# Reading a Nanobody Interface: a YybH Family Protein

## The two chains and the site

The target is a bacterial YybH family protein, possibly one domain of a longer chain. The binder is a nanobody, numbered sequentially along the chain shown.

Target: MTEVFQRGDVDAVLSHYTEDAAVAFEPGKPVSGAAALRAGFEAFAAVTPVFHYDRGHDVMISGDVAVHIAPWTMTGTAPGGTAITEQGLSVATLRRQPDTTWKIAVDNPYGDHLLTAME

Starting binder: QVQLVESGGGLVQAGGSLRLSCAASGRTFNPFYMGWFRQAPGKEREFVAAINSIFGSTYYADSVKGRFTISRDNAKNTVYLQMNSLKPEDTAVYYCAADFFPPRSTKAENYDYWGQGTQVTVSS

Predicted starting complex, target first:
Amino acid sequence: MTEVFQRGDVDAVLSHYTEDAAVAFEPGKPVSGAAALRAGFEAFAAVTPVFHYDRGHDVMISGDVAVHIAPWTMTGTAPGGTAITEQGLSVATLRRQPDTTWKIAVDNPYGDHLLTAME
Amino acid sequence: QVQLVESGGGLVQAGGSLRLSCAASGRTFNPFYMGWFRQAPGKEREFVAAINSIFGSTYYADSVKGRFTISRDNAKNTVYLQMNSLKPEDTAVYYCAADFFPPRSTKAENYDYWGQGTQVTVSS
Repeated sequence: MTEVFQRGDVDAVLSHYTEDAAVAFEPGKPVSGAAALRAGFEAFAAVTPVFHYDRGHDVMISGDVAVHIAPWTMTGTAPGGTAITEQGLSVATLRRQPDTTWKIAVDNPYGDHLLTAME
Repeated sequence: QVQLVESGGGLVQAGGSLRLSCAASGRTFNPFYMGWFRQAPGKEREFVAAINSIFGSTYYADSVKGRFTISRDNAKNTVYLQMNSLKPEDTAVYYCAADFFPPRSTKAENYDYWGQGTQVTVSS
């Protein structure tokens, strides 16, 4: 994911998602549809983000559904060279495809946003 | 090099309206968020409103909800703040700002691009 994302190869990124996938590029505000996802990933690529998953992940599988949970940190560069550092909790739902591969059906990088919005 | 230029400030009576504009230089500038902050004399800059440049989602400070509307004209690369029902408390220098890839864009320290500001004065 990170290496493919560096060159702005959005088609390769989208190949990991189901056709009906929803992605929350903003906390609590998922979008769907190939055009919307492409626009979001293209905007995201502009800061050349590098994600780190140093704390590991949980994968829970039941039948053709899986949930992937991972804390992440991200570094990137704004236009002008200023460093960007962010963090969050990824909660992704995956669906097994007819060809037995897994694709992302719901991608939520802000899985903790309701906890940070309270108190 | 990127520049943000505000316009539309001025003097207005309480209850009146004003529309601020922020034009971004060049077509290579495509931030994830553009927004408005304001600063009254002796106070810290405070968040007013922001709009997501890609999806059009809008965010407002509680003090301006229902009175201010943020919008964007992609063809003109310009963001607007329509300010209605103005109060003397809205008197401030209003700054346009832009931000790249933060999860939430309400904190001033997350914005790296700023305009020079435009004065809004609301008389009683």

Every structure and every binding outcome here is computed by a model; none has been measured in an assay.

In the starting pose, the binder's CDR1 and CDR2 sit over a target helix and the loop before it. Binder Phe32, Ile54 and Phe55 lie against nonpolar ground that includes target Phe25, Val31, Ala36, Ala39 and Ala43. Beside them, binder Tyr33, Ser57 and Tyr59 hydrogen-bond to target Glu26, with target Lys29 close by. CDR3 reaches the strands, where binder Phe101 meets target Phe44 and binder Tyr113 hydrogen-bonds to the backbone of target Pro79.

Each round changes the current lead, which is replaced only when a variant is predicted to bind better.

## The Glu26 corner and the helix

Thinking about p.Ser57Thr for the binder: worth it? Ser57, in CDR2, hydrogen-bonds to target Glu26.

Not for binding; no real change is predicted, and the lead stays. Thr57 keeps the hydrogen bond and also touches target Lys29, while binder Tyr113 gains contacts with Ala78 and Thr82. Threonine probably works because it retains serine's hydroxyl and adds little bulk.

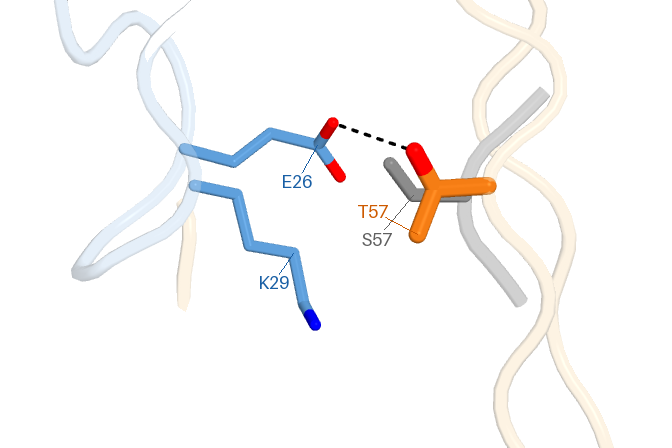
Close-up of p.Ser57Thr, with the old side chain gray, the new one orange and target residues Glu26 and Lys29 blue. The close-ups each come from a single predicted structure, whose polar contacts are dashed; a bond that most other predictions lack is treated as absent in the text.

In terms of binding, is p.Ile54Val + p.Asp112Asn an improvement or a regression over the current lead? Ile54 in CDR2 packs against target Ala39 and Ala43; Asp112 in CDR3 rests on target Thr82.

Neither; it is predicted to perform on par, so the lead is unchanged. Val54 keeps Ala39 but loses Ala43, and Asn112 holds no steady contact. Elsewhere, binder Phe100 and Pro102 gain contacts while Phe32 and Pro103 each lose one. Small losses and gains may simply balance.

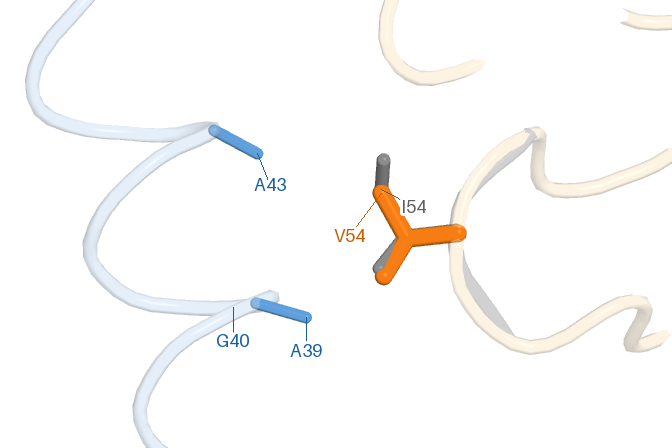
Close-up of p.Ile54Val, with target residues Ala39, Gly40 and Ala43.

Is p.Tyr33Lys + p.Phe55Met + p.Phe101Trp + p.Pro103Phe likely to be harmful to binding? Tyr33 bonds to target Glu26, Phe55 packs among Phe25, Val31, Ala36 and Gly40, Phe101 meets Phe44, and Pro103 touches Glu86 and Tyr110.

Yes, and by a wide margin, according to the prediction. The lead stands, and the variant has no reliable placement on the target, so there are no new contacts to read. Altering four contact residues at once probably disturbs the fit, but the round cannot say which swap matters most.

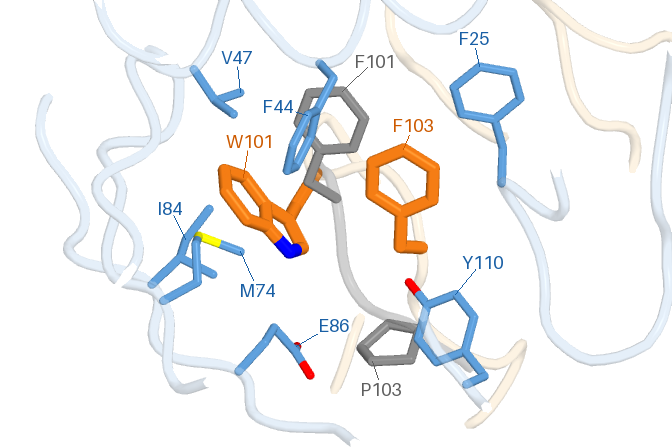
Close-up of p.Phe101Trp and p.Pro103Phe, with target residues Phe25, Phe44, Val47, Met74, Ile84, Glu86 and Tyr110.

Might p.Asn52Phe + p.Ser57Arg be expected to bind the target more poorly? Both old residues are in CDR2 and both meet target Glu26, Asn52 by packing and Ser57 by a hydrogen bond.

Yes, much poorer binding is expected, and the lead is kept. The model finds no dependable pose. Both newcomers are far larger than the residues they replace, so crowding is a likely reason, though the two effects cannot be separated.

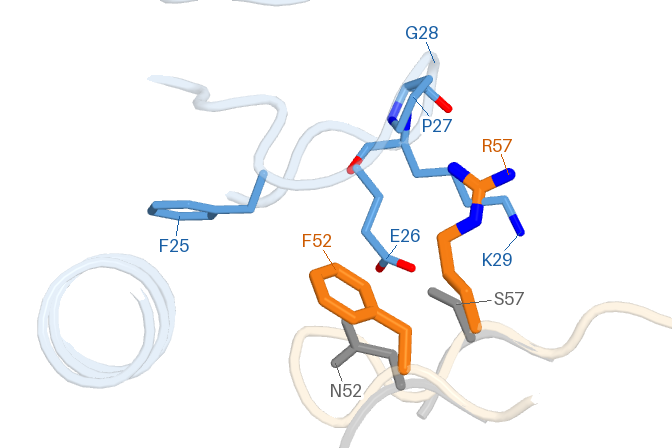
Close-up of p.Asn52Phe and p.Ser57Arg, laid onto the earlier design's pose, with target residues Phe25, Glu26, Pro27, Gly28 and Lys29.

## Tyr33, the helix and the Thr82 strand

Good or bad for binding: p.Tyr33Phe? In CDR1, Tyr33 both packs on target Glu26 and hydrogen-bonds to it.

Bad: the variant is predicted to bind less well, and the lead remains. Phe33 still packs on Glu26, but the hydrogen bond is gone, and neighboring Phe32 loses its own contact with Glu26. Since the swap removes only a hydroxyl, that polar group probably earns its place.

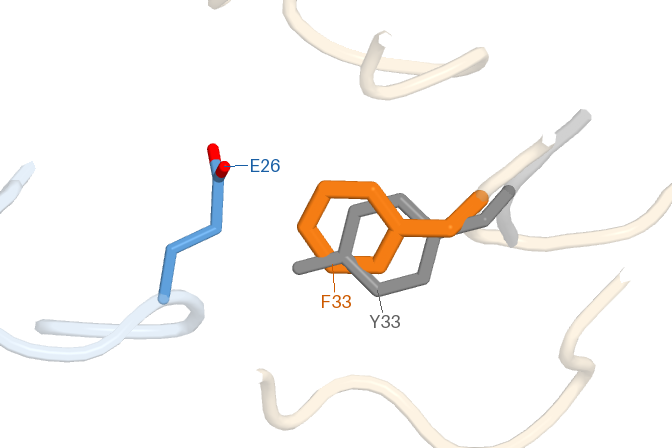
Close-up of p.Tyr33Phe, with target residue Glu26.

Thinking about p.Asp112Pro: worth it? Asp112, in CDR3, packs on target Thr82.

Not for binding; the prediction shows no meaningful change, and the lead holds. Pro112 has no steady contact with the target, and binder Pro103 lets go of Tyr110. The aspartate's touch on Thr82 probably contributes little.

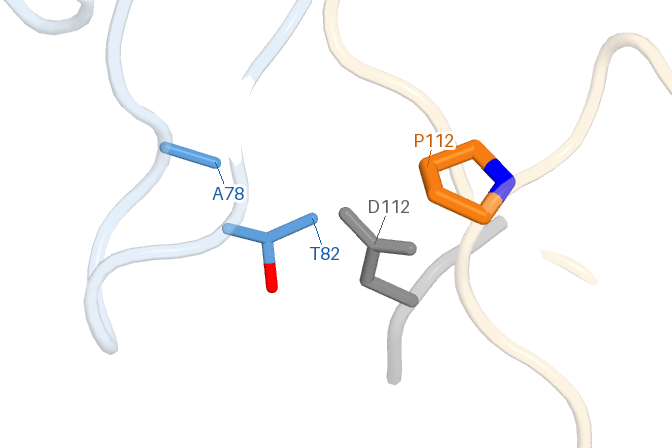
Close-up of p.Asp112Pro, with target residues Ala78 and Thr82.

In terms of binding, is p.Tyr33His + p.Ile54Glu an improvement or a regression? Tyr33 bonds to target Glu26, while Ile54 packs on Ala39 and Ala43.

A regression, and a large one by prediction; the lead stays. No trustworthy pose emerges. A charged glutamate suits the nonpolar surface of two alanines poorly, which may be part of the reason, but the histidine swap could contribute too.

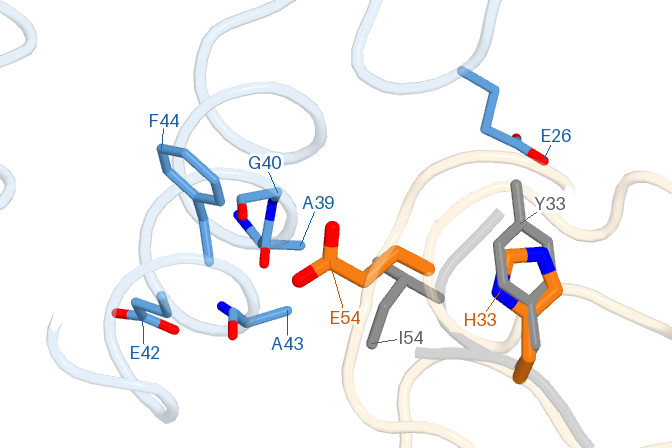
Close-up of p.Tyr33His and p.Ile54Glu, laid onto the earlier design's pose, with target residues Glu26, Ala39, Gly40, Glu42, Ala43 and Phe44.

## The Lys29 edge and the nonpolar pocket

Is p.Tyr59Asn + p.Phe101Val likely to be harmful to binding? Tyr59 in CDR2 hydrogen-bonds to target Glu26 and packs on Lys29; Phe101 in CDR3 packs on Phe44.

Yes, likely harmful, the model predicts, so the lead is retained. Asn59 has no steady contact. Val101 reaches Met74, Ile84 and Glu86 but misses Phe44, and binder Pro102 picks up Tyr110. Both side chains shrink, which probably costs packing, though the shares are unknown.

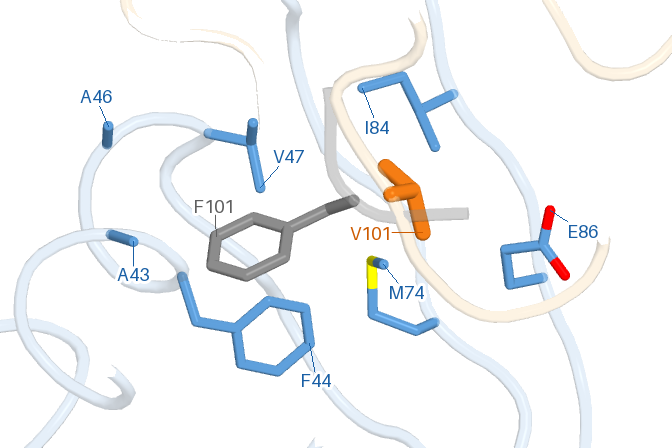
Close-up of p.Phe101Val, with target residues Ala43, Phe44, Ala46, Val47, Met74, Ile84 and Glu86.

Might p.Phe32Arg + p.Tyr59Gln + p.Asp112Asn + p.Tyr113Val be expected to bind more poorly? Phe32 packs on target Phe25, Glu26 and Ala43, Tyr59 meets Glu26 and Lys29, Asp112 touches Thr82, and Tyr113 bonds to the backbone of Pro79.

Yes, far poorer binding is expected, and the lead does not move. The pose is not reliable enough to give contacts. Three aromatic side chains vanish together, a plausible cause, but no single swap can be blamed.

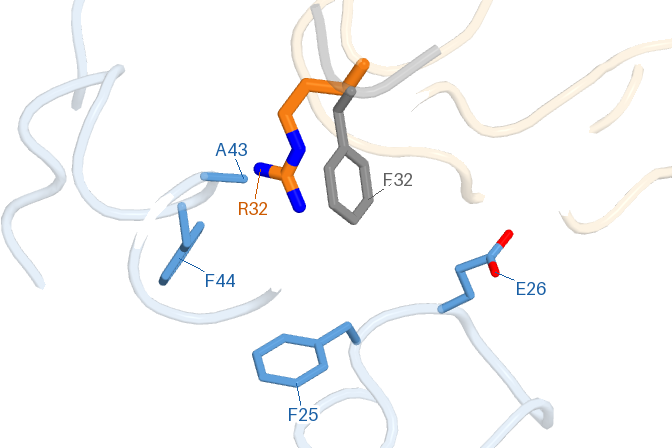
Close-up of p.Phe32Arg, with target residues Phe25, Glu26, Ala43 and Phe44.

Good or bad for binding: p.Asn52Lys + p.Phe55Asn? Asn52 packs on target Glu26, and Phe55 is nestled among Phe25, Val31, Ala36 and Gly40.

Bad, with a steep predicted loss; the lead survives. Again the model offers no settled pose. Small, polar asparagine is a poor substitute for phenylalanine on nonpolar ground, so that swap is a reasonable suspect, without being proven.

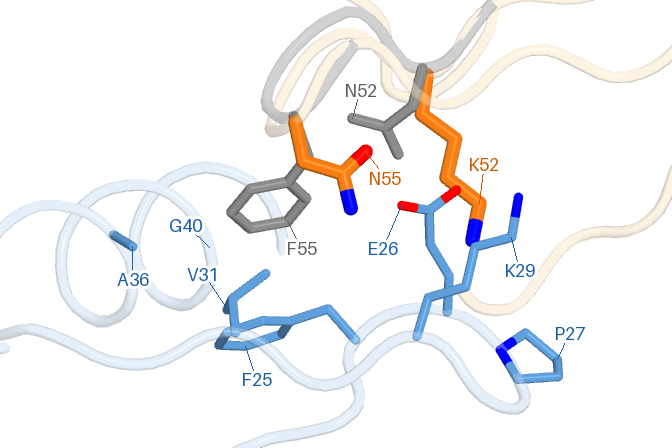
Close-up of p.Asn52Lys and p.Phe55Asn, laid onto the earlier design's pose, with target residues Phe25, Glu26, Pro27, Lys29, Val31, Ala36 and Gly40.

Thinking about p.Tyr59Trp: worth it? Tyr59 hydrogen-bonds to target Glu26 and packs on Lys29.

Probably not; binding is predicted to fall, and the lead stays. Trp59 only grazes Glu26 and loses Lys29. Binder Pro102 gains Tyr110, while binder Arg104 now touches Lys29, another positive charge. Tryptophan is probably too large to keep tyrosine's contacts here.

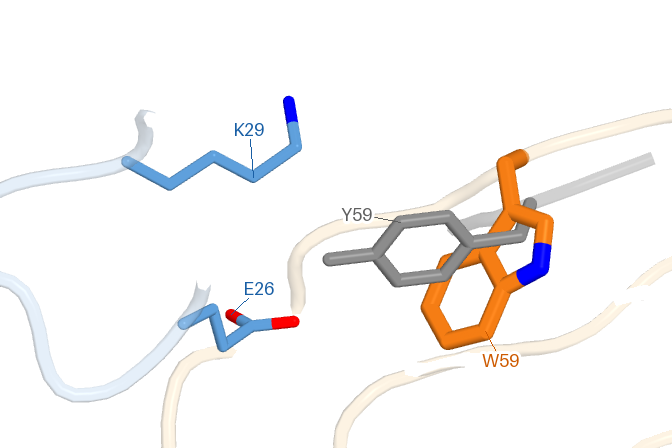
Close-up of p.Tyr59Trp, with target residues Glu26 and Lys29.

## CDR3 and its neighbors

In terms of binding, is p.Phe29Ala + p.Pro102Gly + p.Thr106Arg + p.Asp112His an improvement or a regression? Phe29 in CDR1 and Thr106 in CDR3 have no steady target contact, Pro102 just brushes Glu86, and Asp112 packs on Thr82.

An improvement, by prediction, and all four swaps carry forward in the new lead. His112 packs on Ile84, and Ala29 lightly meets Ala46 and Pro79; Gly102 and Arg106 hold nothing steady. Binder Val2 gains Pro79, and Tyr113 adds a hydrogen bond to Thr82. These modest contacts do not show which swap helps.

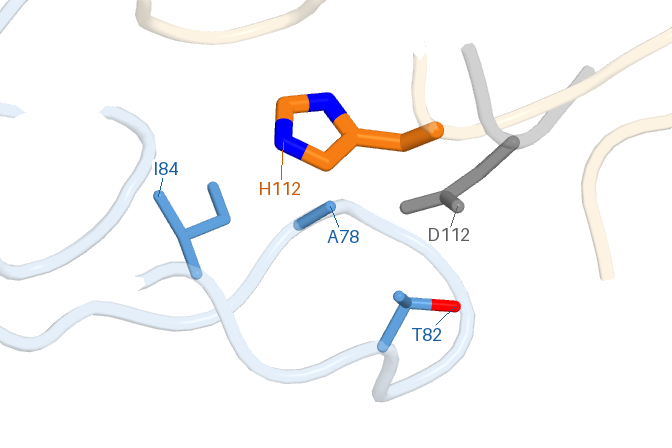
Close-up of p.Asp112His, with target residues Ala78, Thr82 and Ile84.

Is p.Asn52Gln + p.Tyr59Phe likely to be harmful to binding? Asn52 packs on target Glu26; Tyr59 bonds to Glu26 and packs on Lys29.

No, likely neutral, so the prediction leaves the lead in place. Gln52 still packs on Glu26. Phe59 keeps Lys29 but gives up the hydrogen bond, and binder Ala29 settles on Pro79. The retained packing probably cushions the loss.

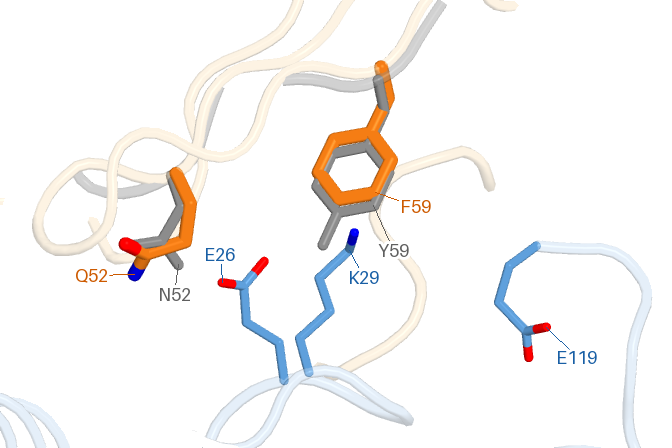
Close-up of p.Asn52Gln and p.Tyr59Phe, with target residues Glu26, Lys29 and Glu119.

Might p.Phe100Tyr be expected to bind the target more poorly? Phe100, in CDR3, packs on target Ala78 and Pro79.

No; it is predicted to bind better, and Tyr100 joins the lead. The new residue packs on the same two target residues, with no added hydrogen bond to the target. The contacts therefore leave the gain unexplained.

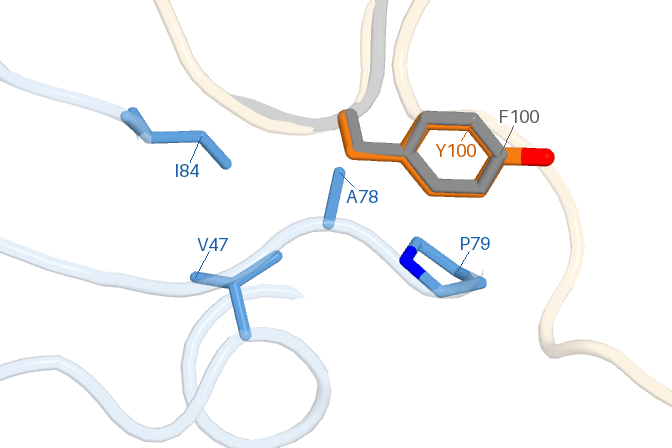
Close-up of p.Phe100Tyr, with target residues Val47, Ala78, Pro79 and Ile84.

Good or bad for binding: p.Ile54Val + p.Pro103Phe? Ile54 packs on target Ala39 and Ala43, and Pro103 on Pro27, Glu86 and Tyr110.

Bad, on the model's prediction, and the lead is untouched. Val54 keeps only Ala39, and Phe103 only Tyr110. Because p.Ile54Val sat in an earlier pair that came out level, the bulkier Phe103 is the likelier culprit.

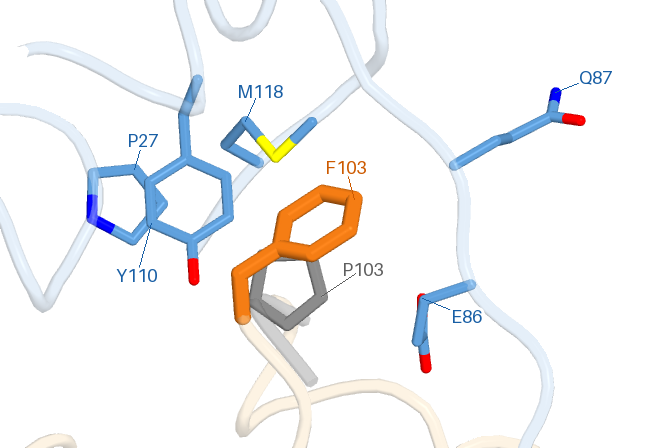
Close-up of p.Pro103Phe, with target residues Pro27, Glu86, Gln87, Tyr110 and Met118.

## CDR1, the helix and the Glu119 side

Thinking about p.Thr28Arg + p.Tyr33Gly + p.Asn52Lys + p.Tyr59Asp: worth it? Thr28 packs on target Pro79, Tyr33 and Tyr59 both bond to Glu26, with Tyr59 also on Lys29, and Asn52 packs on Glu26.

Probably not; binding is predicted to drop sharply, and the lead stays. No dependable pose remains. Asp59 would place a negative charge near negative Glu26, a likely problem, but four swaps together hide their separate effects.

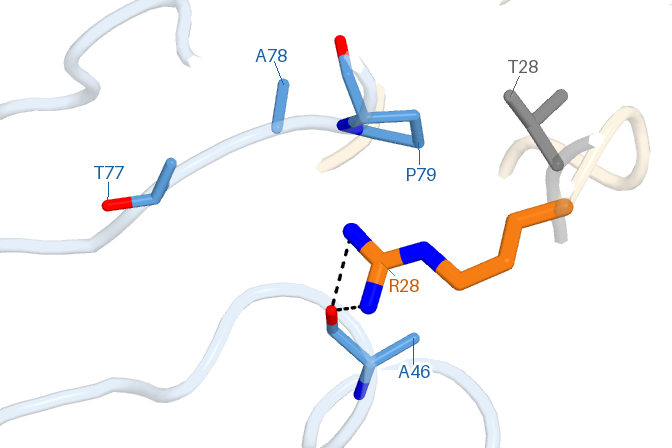
Close-up of p.Thr28Arg, with target residues Ala46, Thr77, Ala78 and Pro79.

In terms of binding, is p.Phe55Tyr an improvement or a regression? Phe55 packs on target Phe25, Val31, Ala36 and Gly40.

Neither; it is predicted to perform on par, and Phe55 stays in the lead. Tyr55 still packs on Phe25, Val31 and Ala36, and it hydrogen-bonds to the backbone of Ala36 and Gly40. Keeping the aromatic ring probably preserves most of what matters.

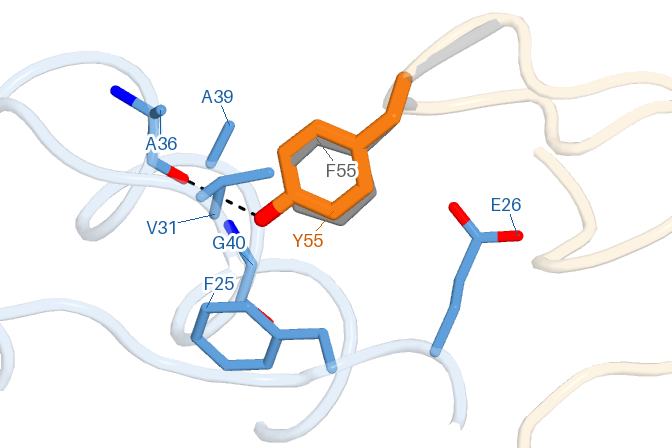
Close-up of p.Phe55Tyr, with target residues Phe25, Glu26, Val31, Ala36, Ala39 and Gly40.

Is p.Ser105Pro + p.Asn110Ser likely to be harmful to binding? Both are in CDR3: Ser105 has no steady contact, and Asn110 only skims target Glu86.

No, likely beneficial; a gain is predicted, and both swaps enter the lead. Pro105 packs on Glu119, while Ser110 touches nothing steadily. Binder Arg106, already present, now forms a salt bridge with Glu119, and His112 and Tyr113 gain contacts with Thr82 and Pro79. The pairing of opposite charges probably helps, though the swaps are not separated.

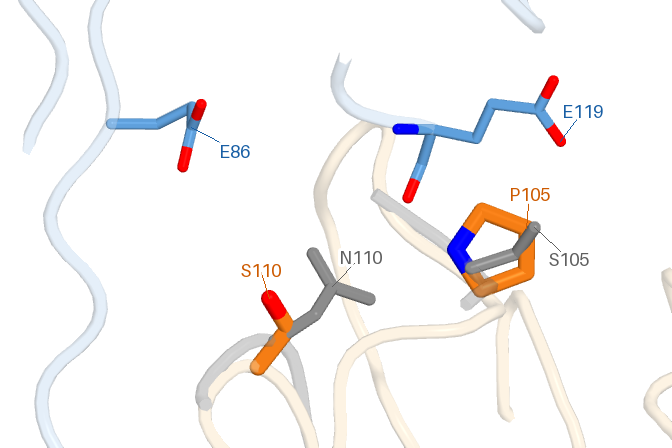
Close-up of p.Ser105Pro and p.Asn110Ser, with target residues Glu86 and Glu119.

## What this target wants from a binder

The last lead is the best design overall, predicted to bind far better than the start. It carries p.Phe29Ala, p.Phe100Tyr, p.Pro102Gly, p.Ser105Pro, p.Thr106Arg, p.Asn110Ser and p.Asp112His.

Final binder: QVQLVESGGGLVQAGGSLRLSCAASGRTANPFYMGWFRQAPGKEREFVAAINSIFGSTYYADSVKGRFTISRDNAKNTVYLQMNSLKPEDTAVYYCAADYFGPRPRKAESYHYWGQGTQVTVSS

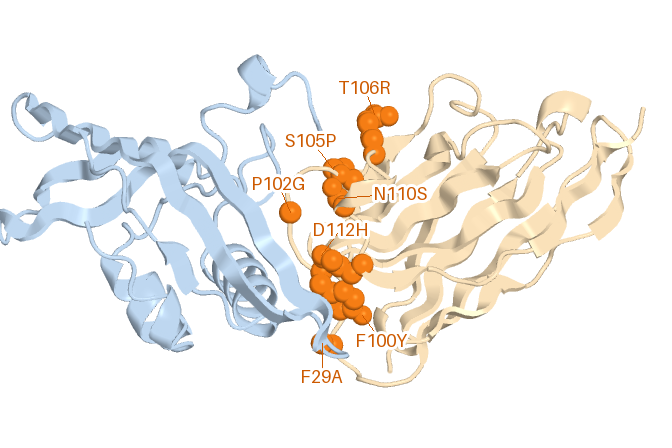
The whole final complex, with the target pale blue, the binder pale orange and the side chains that differ from the start shown as orange spheres.

Around target Glu26, the predictions favor tyrosine at binder position 33, where losing the hydroxyl alone is costly. Position 57 suits a small hydroxyl residue, and position 52 a modest polar one. Position 59 wants a ring that can pack on Lys29: tryptophan fails alone, while phenylalanine is tolerated alongside p.Asn52Gln.

Over the helix, an aromatic ring suits position 55, and a nonpolar side chain suits 54. Phe32 and Phe101 pack on nonpolar target residues, and every swap tried at either belongs to a losing group, so keeping them is the cautious choice. Pro103 also looks worth keeping, since both groups containing phenylalanine there lose.

In CDR3, tyrosine is favored at 100, Tyr113 is best left alone, and position 112 is forgiving. Arg106 offers a positive charge to target Glu119, as Arg104 does to Glu86 in the final model.

What to avoid, on these predictions, is bulk in the Glu26 corner, negative charge beside Glu26, and polar or charged groups against the helix's nonpolar face. Much of that advice rests on combined swaps, so it remains provisional.